# Mutating an antibody against a bacterial YdhG-like domain-containing protein

Target: MATMQPKSTRKPPEPSDDHAPIAAWIKSTMPDLQPILAHLDGQIRKALPEASYALKWKKAYYGLPDKGWVIELVAYDVSVNVVFFAGAKFDPPPPLGEGSRYVKVRSLEEAKATTVASWIGQAGEHPGWK

Starting antibody Fv (heavy chain H: and light chain L:, each numbered sequentially; unprefixed residues are the target's): VH: EVQLQESGPGLVKPSETLSLTCTVSGFSVSKRFISWVRQPPGKGLEWLGVMFFYAGTFYNSVFKSRLTISKDNSKNQVSLKLSSVTAADTAVYYCARNENWDTILYYWGQGTLVTVSS VL: DIVLTQSPDSLAVSLGERATINCRASESVYGILYNNLHWFQQKPGQPPKLLIYRASNRASGIPDRFSGSGSRTDFTLTISSLQAEDVAVYYCHQNVYFPLTFGGGTKVEIK

Predicted complex (target, then binder):
Amino acid sequence: MATMQPKSTRKPPEPSDDHAPIAAWIKSTMPDLQPILAHLDGQIRKALPEASYALKWKKAYYGLPDKGWVIELVAYDVSVNVVFFAGAKFDPPPPLGEGSRYVKVRSLEEAKATTVASWIGQAGEHPGWK
Amino acid sequence: EVQLQESGPGLVKPSETLSLTCTVSGFSVSKRFISWVRQPPGKGLEWLGVMFFYAGTFYNSVFKSRLTISKDNSKNQVSLKLSSVTAADTAVYYCARNENWDTILYYWGQGTLVTVSS
Amino acid sequence: DIVLTQSPDSLAVSLGERATINCRASESVYGILYNNLHWFQQKPGQPPKLLIYRASNRASGIPDRFSGSGSRTDFTLTISSLQAEDVAVYYCHQNVYFPLTFGGGTKVEIK
């Protein structure tokens, strides 16, 4: 049920060039998730070098100047959701959600899947949440 | 029409660097994934690495730090460098491309034989 | 790294008969959405050619005598009625995790 519609009444977080809050947030997550989040964060930053950041509602946001927020990371106790605001338009769409679509990542091996790399790249080609 | 063409020296001396170029037409390297695959004579296929169009590379760790893949968007080219070669690096080298956002190798170049010999 | 083991290494089949090639992965190639196991045909002097993608889908222009099946770790390529032009080496290939890997190949010949 994680879609853009549940967030339609919220304003998008204010973007910042400062990555430090995301780096600190990763260190505050469950120890088993920290390698997963570090890998995803590094991969997103490599793929989207112009990314801006926000940390709000205990979620990490990655945005682009002309596209708004394109990726959101959410940490749970044993898994990470990687949310793609334009995911319904991806080839293939991520398996969960509706308009905003997401994948659950439960291990570092899964985070390194070729499909995850592809979705991160696709996020840079579509407008997200403005 | 999608075309890929490998080019480079056919003979390389041991300990030197093998350097190949994949020149493409019918598409832009800035929007596609390009892999390098090699095949020693009479043997199977061995994947070397992929250049993602958004500037990331993934390498087969068997080659450790000997392997570099790079691109030149303005020339529509992807390059392969393999340093410190030995006779074991003698192979036909192919470049290959995905169709869409997957890493399935739909299109292949004709390949170029590189012989490592004194 | 995922190791793909093909069997047999070589296979001789009479014209019009069925050829069956097996590929076993050292760990599941399912990934998140698909069985990421593909089959390539390579004729002498030519680059590999995609036959089957995601276990069971024929690539464009591939005759329906070629079929693929299997899931997770065990996969099969079948040529239902071998033709002369099917003499080649066949490779399975996975793209679920880096590094991408190929099976060792299966040479198909006419008996």
């Amino acid at each position: 049920m994680a879609t853009m519609q549940p967030k339609s009444t919220r304003k998008p977080p204010e973007p910042s060039d400062d990555h430090a809050p995301i780096a600190a947030w990763i260190k505050s997550t469950m120890p088993d998730l920290q390698p997963i989040l570090a890998h995803l964060d590094g991969q997103i930053r490599k793929a989207l070098p112009e990314a801006s950041y926000a940390l709000k509602w205990k979620k990490a946001y990655y945005g682009l100047p002309d596209k708004g927020w394109v990726i959101e990371l959410v940490a749970y106790d044993v898994s990470v959701n990687v949310v793609f605001f334009a995911g319904a338009k991806f080839d293939p769409p991520p398996p969960l959600g509706e308009g905003s679509r997401y994948v659950k990542v439960r291990s570092l091996e899964e985070a390194k899947a070729t499909t995850v790399a592809s979705w991160i790249g696709q996020a840079g080609e579509h407008p997200g949440w403005k | 029409e999608v075309q890929l063409q490998e080019s480079g020296p056919g003979l390389v001396k041991p300990s030197e660097t093998l350097s190949l170029t994949c020149t493409v037409s019918g598409f832009s390297v800035s929007k596609r994934f390009i892999s390098w695959v090699r095949q020693p004579p009479g043997k199977g296929l061995e994947w070397l690495g992929v250049m993602f169009f958004y500037a990331g590379t993934f390498y087969n760790s068997v080659f450790k730090s000997r392997l570099t893949i790079s691109k030149d968007n303005s020339k529509n080219q992807v390059s392969l460098k393999l340093s410190s070669v030995t006779a074991a690096d003698t192979a036909v080298y192919y470049c290959a491309r995905n169709e869409n956002w997957d890493t399935i190798l739909y299109y292949w170049g004709q390949g170029t034989l590189v012989t490592v010999s004194s | 790294d995922i190791v793909l083991t093909q069997s047999p290494d070589s296979l001789a089949v009479s014209l019009g008969e069925r050829a069956t090639i097996n590929c076993r992965a050292s760990e599941s190639v399912y990934g998140i959405l698909y069985n990421n196991l593909h089959w390539f045909q390579q004729k002498p002097g030519q680059p590999p050619k995609l036959l089957i993608y995601r276990a069971s889908n024929r690539a464009s222009g591939i005759p329906d005598r070629f079929s693929g099946s299997g899931s997770r770790t065990d996969f099969t390529l079948t040529i239902s009625s071998l033709q002369a032009e099917d003499v080649a080496v066949y490779y399975c290939h996975q793209n679920v995790y880096f590094p991408l890997t190929f099976g060792g190949g299966t040479k198909v010949e006419i008996k």

Every structure and every verdict on binding here comes from computation, and none is measured.

## L:Tyr34Asn and L:Phe98Arg

What happens when two light-chain aromatics become polar?

Result: The pair is predicted to be strongly deleterious. In the starting design, our first template, L:Tyr34 in CDR-L1 rests on Pro92, and L:Phe98 in CDR-L3 on Thr114. The mutant cannot be placed reliably on the target, so its contacts offer no explanation.

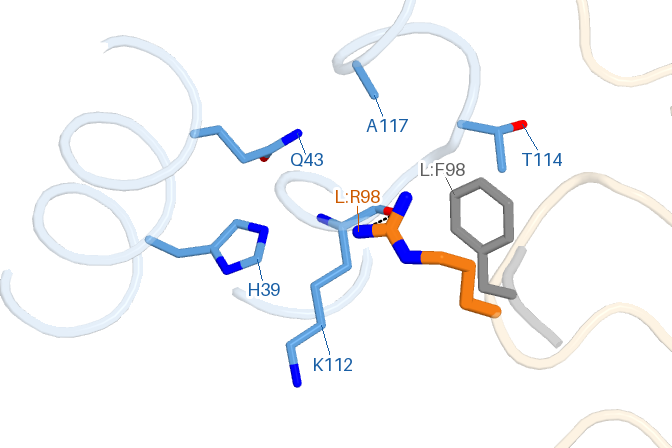
L:Phe98Arg with Lys112, Thr114 and Ala117, showing the old side chain in gray, the new in orange and target residues in blue. Throughout, dashed lines are the polar contacts of just the one model drawn; the text goes by what most predictions agree on, which may be fewer bonds.

## H:Phe53Ile and L:Leu33Phe

Does it matter which hydrophobic side chains fill these positions?

Result: The exchange is predicted to be neutral, and the template stays. L:Phe33 covers Pro92, Pro95 and Trp119 just as leucine does, suggesting that this nonpolar patch accepts either shape. Position H:53, in CDR-H2, only grazes Glu125 with either residue.

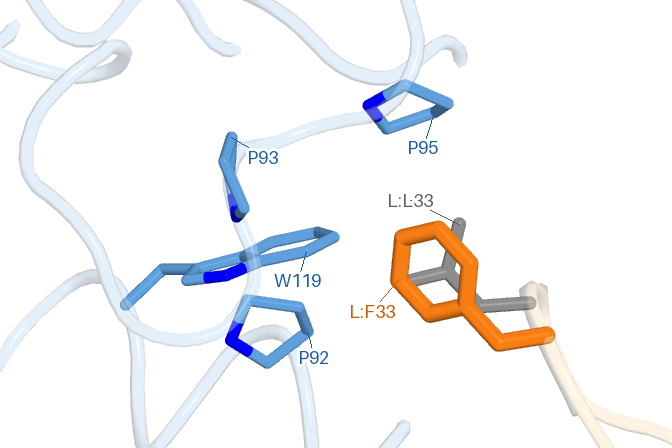
L:Leu33Phe with Pro92, Pro95 and Trp119.

## H:Phe58Met, H:Thr103Asp and L:Leu100Lys

How does a methionine fare alongside two new charges?

Result: This design comes out far behind in the prediction. Before and after, H:58 in CDR-H2 just brushes Gln43, while H:103 in CDR-H3 and L:100 in CDR-L3 brush Thr114. Elsewhere, L:Leu33 loses Pro95. Charges without partners may be costly near an interface, but the contacts explain little.

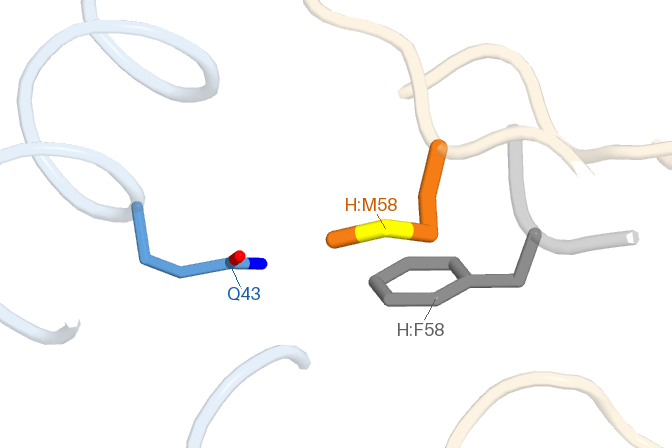
H:Phe58Met with Gln43.

## H:Gly56Ser, L:Leu33Pro and L:Tyr97Ser

What do two serines and a proline do?

Result: The predicted effect is strongly deleterious. L:Pro33 gives up the leucine's hold on Pro92, Pro95 and Trp119, and neighboring L:Ile32 loses Trp119. In CDR-L3, L:Ser97 no longer lies against Glu109 and Ala113 as the tyrosine does. H:56 remains at the fringe of Lys46. Lost light-chain packing is the likely cost.

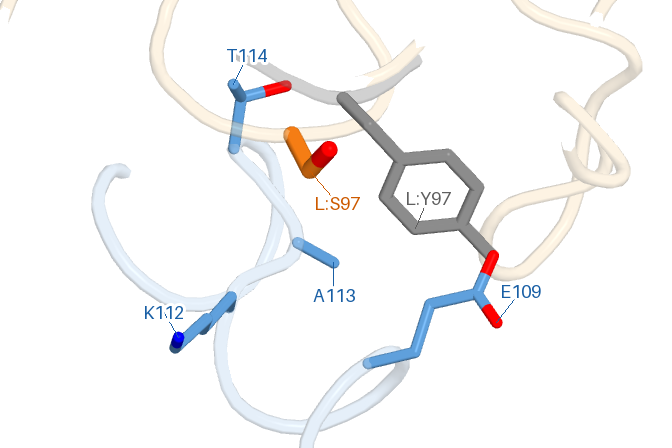
L:Tyr97Ser with Glu109, Lys112, Ala113 and Thr114.

## H:Thr103Ile, L:Ile32Phe and L:Tyr34Gln

What if two positions become more hydrophobic and a third more polar?

Result: The trio falls far behind the template in the prediction. H:Ile103 now presses on Thr114. L:Phe32 keeps Val103 and Trp119 and trades Pro95 for Ala113, Thr115 and Val116. However, L:Gln34 leaves Pro92, and L:Leu33 loses both prolines. The larger ring may pull CDR-L1 off that patch.

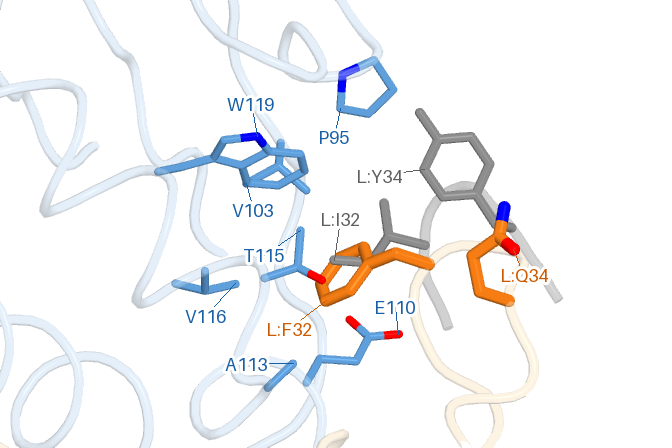
L:Ile32Phe and L:Tyr34Gln with Pro95, Val103, Ala113, Thr115, Val116 and Trp119.

## H:Tyr54Gln and L:Leu33Ile

What follows from replacing a CDR-H2 ring and moving a leucine's branch?

Result: The prediction is neutral, leaving the template unchanged. H:Tyr54 touches Ala47 and Gly121 and hydrogen-bonds to the Ala117 backbone; glutamine gives all this up and merely skims Pro49. L:Ile33 retains Pro92 and Trp119 but not Pro95. Despite its contacts, H:Tyr54 seems dispensable.

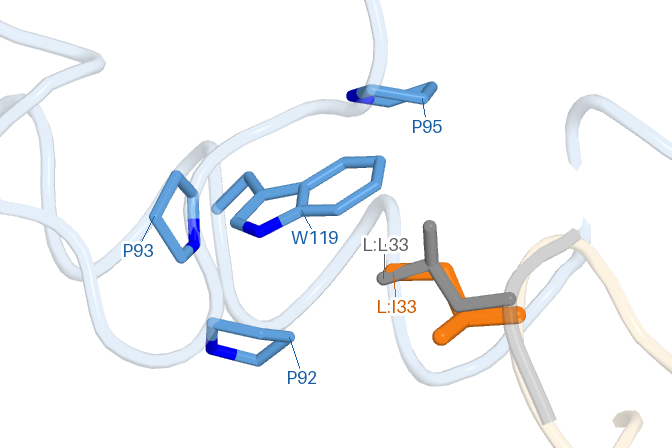
L:Leu33Ile with Pro92, Pro95 and Trp119.

## H:Phe53Thr and H:Gly56Thr

How does CDR-H2 respond to two threonines?

Result: The pair is predicted to be beneficial, and both mutations enter the template. H:Thr56 settles against Lys46, which glycine hardly reaches, while H:Thr53 drops a marginal contact with Glu125. H:Trp101 also gains packing on Ser118. Threonine's methyl group may suit the lysine's long aliphatic stem, though neither mutation is tested alone.

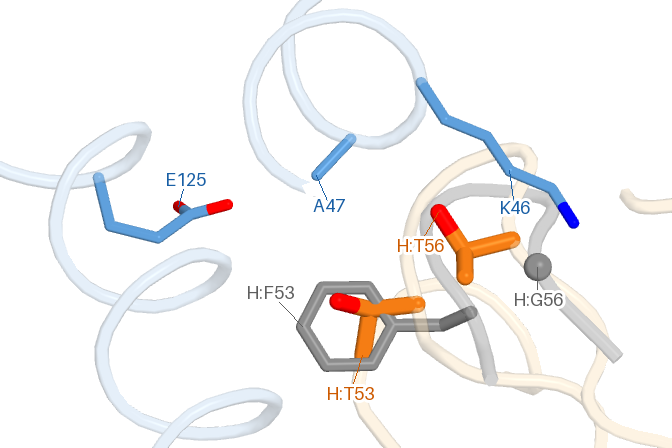
H:Gly56Thr and H:Phe53Thr with Lys46, Ala47 and Glu125.

## H:Phe52Leu, L:Phe98Tyr and L:Leu100Gln

Where do two conservative swaps and a glutamine lead?

Result: Together they are predicted to be strongly deleterious. H:Leu52 in CDR-H2 still meets Ala117. L:Tyr98 keeps Thr114 but loses the Ala117 contact that phenylalanine makes in this template. L:Gln100 drifts from Thr114, and H:Trp101 loses its packing on Ser118. Added polarity may disturb a close fit, although these changes look small for such a drop.

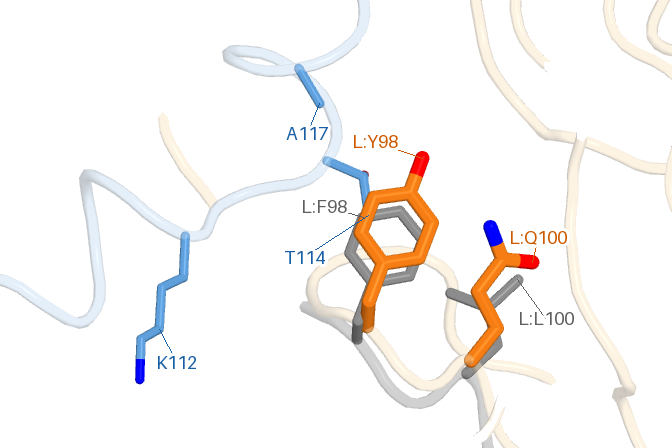
L:Phe98Tyr and L:Leu100Gln with Lys112, Thr114 and Ala117.

## H:Phe52Gly and H:Thr57Pro

What if CDR-H2 becomes more flexible at one position and stiffer at another?

Result: The design lands far behind in the prediction. H:Gly52 has no side chain to cover Ala117, and H:Phe58, which also meets that alanine in this template, lets go. H:Pro57 turns a glancing contact with Lys46 into a backbone hydrogen bond, which apparently cannot compensate for uncovering Ala117.

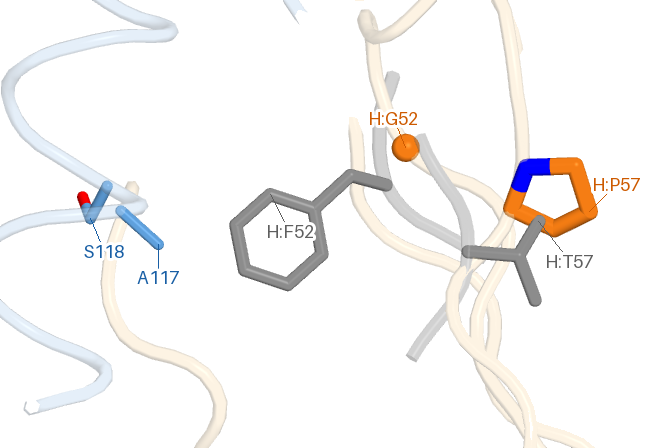
H:Phe52Gly and H:Thr57Pro with Ala117 and Ser118.

## H:Thr103His and L:Phe98Trp

What does extra bulk do in the two CDR3 loops?

Result: It is predicted to be deleterious. H:His103 goes from threonine's light touch to firm packing on Thr114 and adds a hydrogen bond to Ser118. L:Trp98 keeps Thr114 and Ala117. The contacts do not explain the loss; crowding around Thr114 is one possibility.

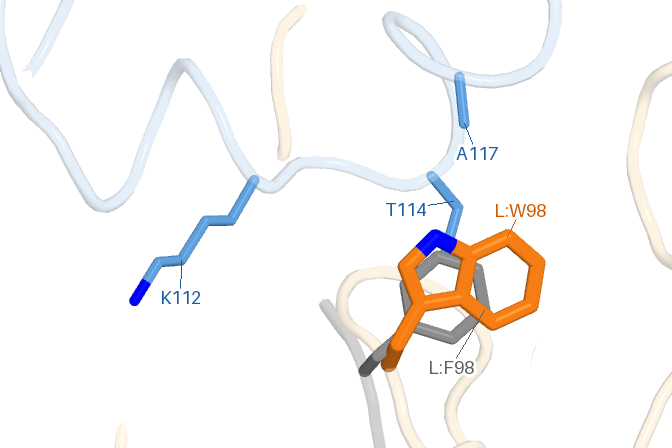
L:Phe98Trp with Lys112, Thr114 and Ala117.

## H:Thr103Trp and L:Leu33Asp

How does a large ring combine with a small acid?

Result: This pair comes out behind in the prediction. H:Trp103, unlike threonine, packs firmly on Thr114 and hydrogen-bonds to its backbone and to Ser118. L:Asp33 abandons Pro92 and Trp119 for a hydrogen bond with Thr115. New polar bonds may be poor payment for lost hydrophobic cover, since they replace bonds to water.

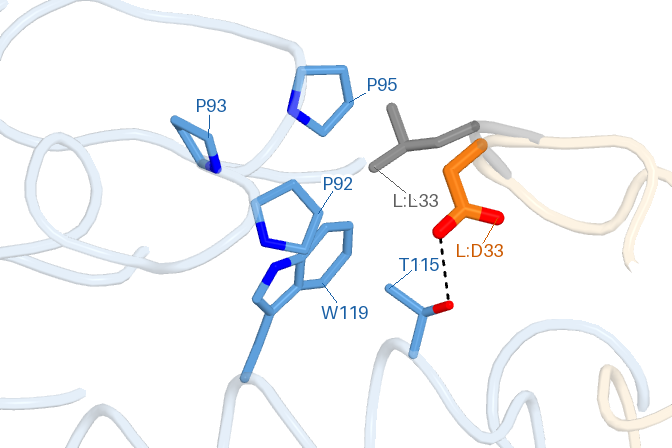
L:Leu33Asp with Pro92, Pro95, Thr115 and Trp119.

## H:Phe52Leu and H:Phe58Met

What happens when two CDR-H2 rings become nonaromatic but stay hydrophobic?

Result: A strongly deleterious effect is predicted. Both phenylalanines lie against Ala117, and neither replacement does. H:Trp101 also shifts toward Asp91, losing its packing on Ser118, Gly121 and Glu125. The flat rings may help seat the heavy chain on the target's helix.

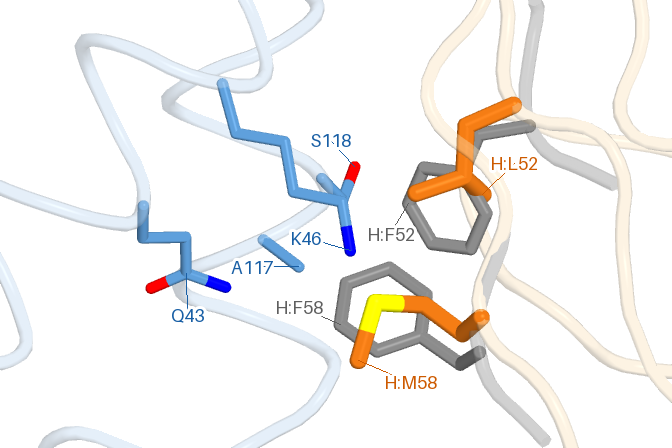
H:Phe52Leu and H:Phe58Met with Gln43, Lys46, Ala117 and Ser118.

## H:Glu99Arg and H:Trp101Met

What comes of a charge reversal and a slimmer side chain in CDR-H3?

Result: The design comes out ahead in the prediction, and both mutations join the template. H:Met101 preserves tryptophan's backbone hydrogen bond to Ser118 and its packing on Gln122. It releases Gly121 and Glu125 but gains packing and a backbone hydrogen bond with Asp91. Flexibility may help it bridge these sites. Neither residue at H:99 holds a contact, though arginine could help indirectly through charge or loop shape.

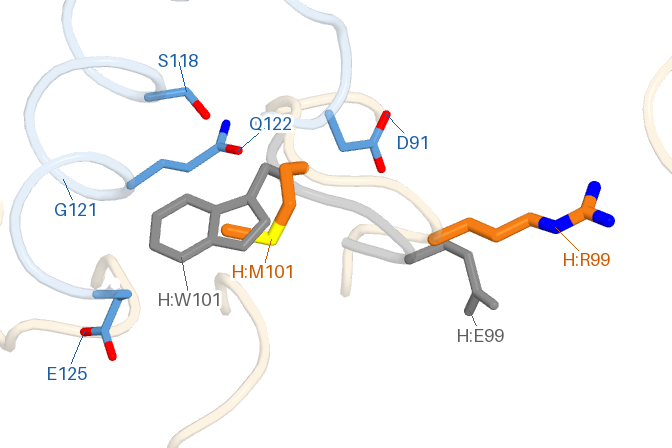
H:Trp101Met and H:Glu99Arg with Asp91, Ser118, Gly121, Gln122 and Glu125.

## H:Phe58Leu and L:Leu33Pro

How does this template take a leucine in CDR-H2 and a proline in CDR-L1?

Result: The combination is predicted to be strongly deleterious. It removes the ring beside Ala117 and the leucine covering Pro92, Pro95 and Trp119. No dependable binding geometry emerges, so new contacts cannot be read, but weakening both chains at once is a plausible cause.

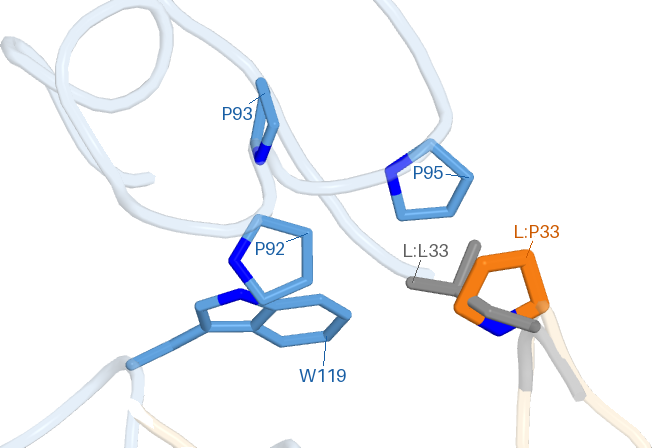
L:Leu33Pro with Pro92, Pro95 and Trp119.

## H:Met101Tyr, L:Leu33Trp and L:Tyr97Arg

What do two larger rings and a positive charge bring?

Result: They finish behind the template in the prediction. H:Tyr101 gains a hydrogen bond to Glu125 but loses the backbone bond to Asp91. L:Trp33 keeps both prolines and loses Trp119. L:Arg97 forms a salt bridge with Glu109 but leaves Ala113. The lost contacts may outweigh the new polar ones.

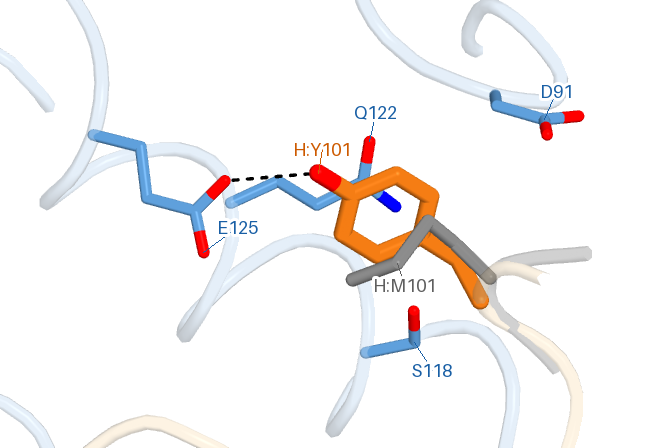
H:Met101Tyr with Asp91, Ser118, Gln122 and Glu125.

## L:Ile32Met and L:Leu33Ala

What if CDR-L1 lengthens one side chain and shortens the next?

Result: The prediction calls this deleterious. L:Met32 keeps Val103 and Trp119, exchanging Pro95 for Thr115. L:Ala33 makes none of leucine's contacts with Pro92, Pro95 and Trp119, probably because a lone methyl group cannot reach them.

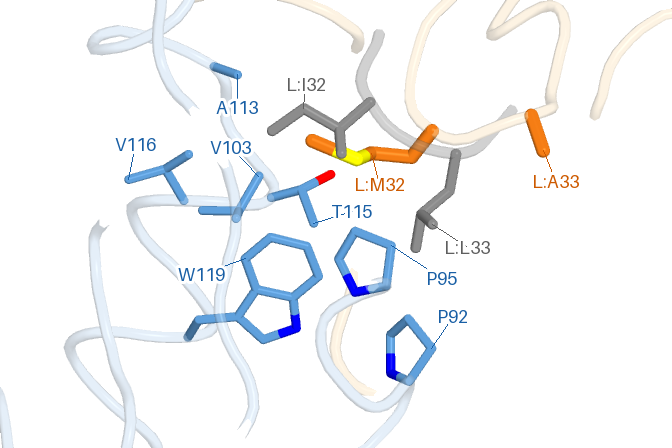
L:Ile32Met and L:Leu33Ala with Pro92, Pro95, Val103, Thr115 and Trp119.

## H:Tyr54Gly, H:Phe58Tyr and L:Asn36Gln

What is the effect of removing a ring, adding a hydroxyl and lengthening an amide?

Result: The three are predicted to be beneficial and are carried forward. In CDR-L1, L:Gln36 hydrogen-bonds to Thr114 and Thr115, which asparagine does not reach. H:Gly54 gives up Ala47, H:Tyr58 loosens its contact with Ala117, and H:Asn100 gains a hydrogen bond to Asp91. The longer amide is a plausible contributor, but is not tested separately.

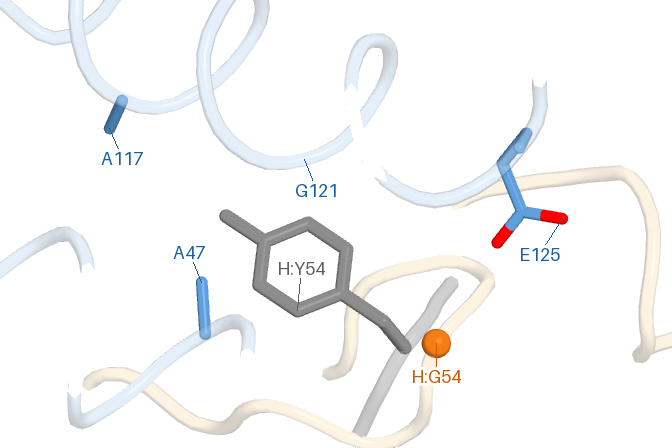
H:Tyr54Gly with Ala47, Ala117, Gly121 and Glu125.

## What the predictions favor

The best design carries H:Phe53Thr, H:Tyr54Gly, H:Gly56Thr, H:Phe58Tyr, H:Glu99Arg, H:Trp101Met and L:Asn36Gln. It comes out far ahead of the start in the prediction, with a confidently modelled interface.

Its sequence: VH: EVQLQESGPGLVKPSETLSLTCTVSGFSVSKRFISWVRQPPGKGLEWLGVMFTGATTYYNSVFKSRLTISKDNSKNQVSLKLSSVTAADTAVYYCARNRNMDTILYYWGQGTLVTVSS VL: DIVLTQSPDSLAVSLGERATINCRASESVYGILYNQLHWFQQKPGQPPKLLIYRASNRASGIPDRFSGSGSRTDFTLTISSLQAEDVAVYYCHQNVYFPLTFGGGTKVEIK

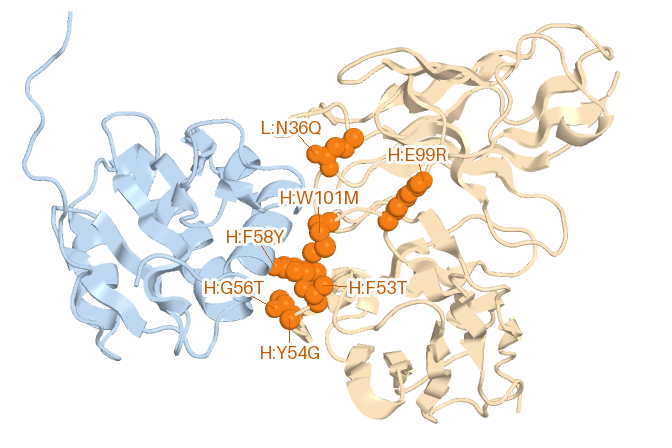
The final complex, with the target in pale blue, the binder in pale orange and side chains that differ from the start as orange spheres.

Because mutations arrive in groups, preferences at single positions are inferences. The predictions favor medium-sized hydrophobic residues over the target's Pro95 and Trp119 patch: isoleucine at L:32, and leucine, isoleucine or phenylalanine at L:33. Along the helical stretch from Glu109 to Ser118, they favor keeping the rings of L:Tyr97, L:Phe98 and H:Phe52, with phenylalanine or tyrosine nearby at H:58.

Polar contacts center on two target residues. Thr114 bonds to the backbone of L:Asn95 and L:Val96 and to L:Gln36, while Asp91 bonds to H:Asn100 and the backbone of the flexible H:Met101, which also reaches Ser118. At the edge, threonines at H:56 and H:57 meet Lys46, and H:53 and H:54 can be small.

The predictions argue against proline, alanine or aspartate at L:33, nonaromatic residues at H:52 and H:58, extra bulk or charge at H:103 and L:98, and giving up hydrophobic packing to gain a hydrogen bond or salt bridge in CDR-L1 or CDR-L3.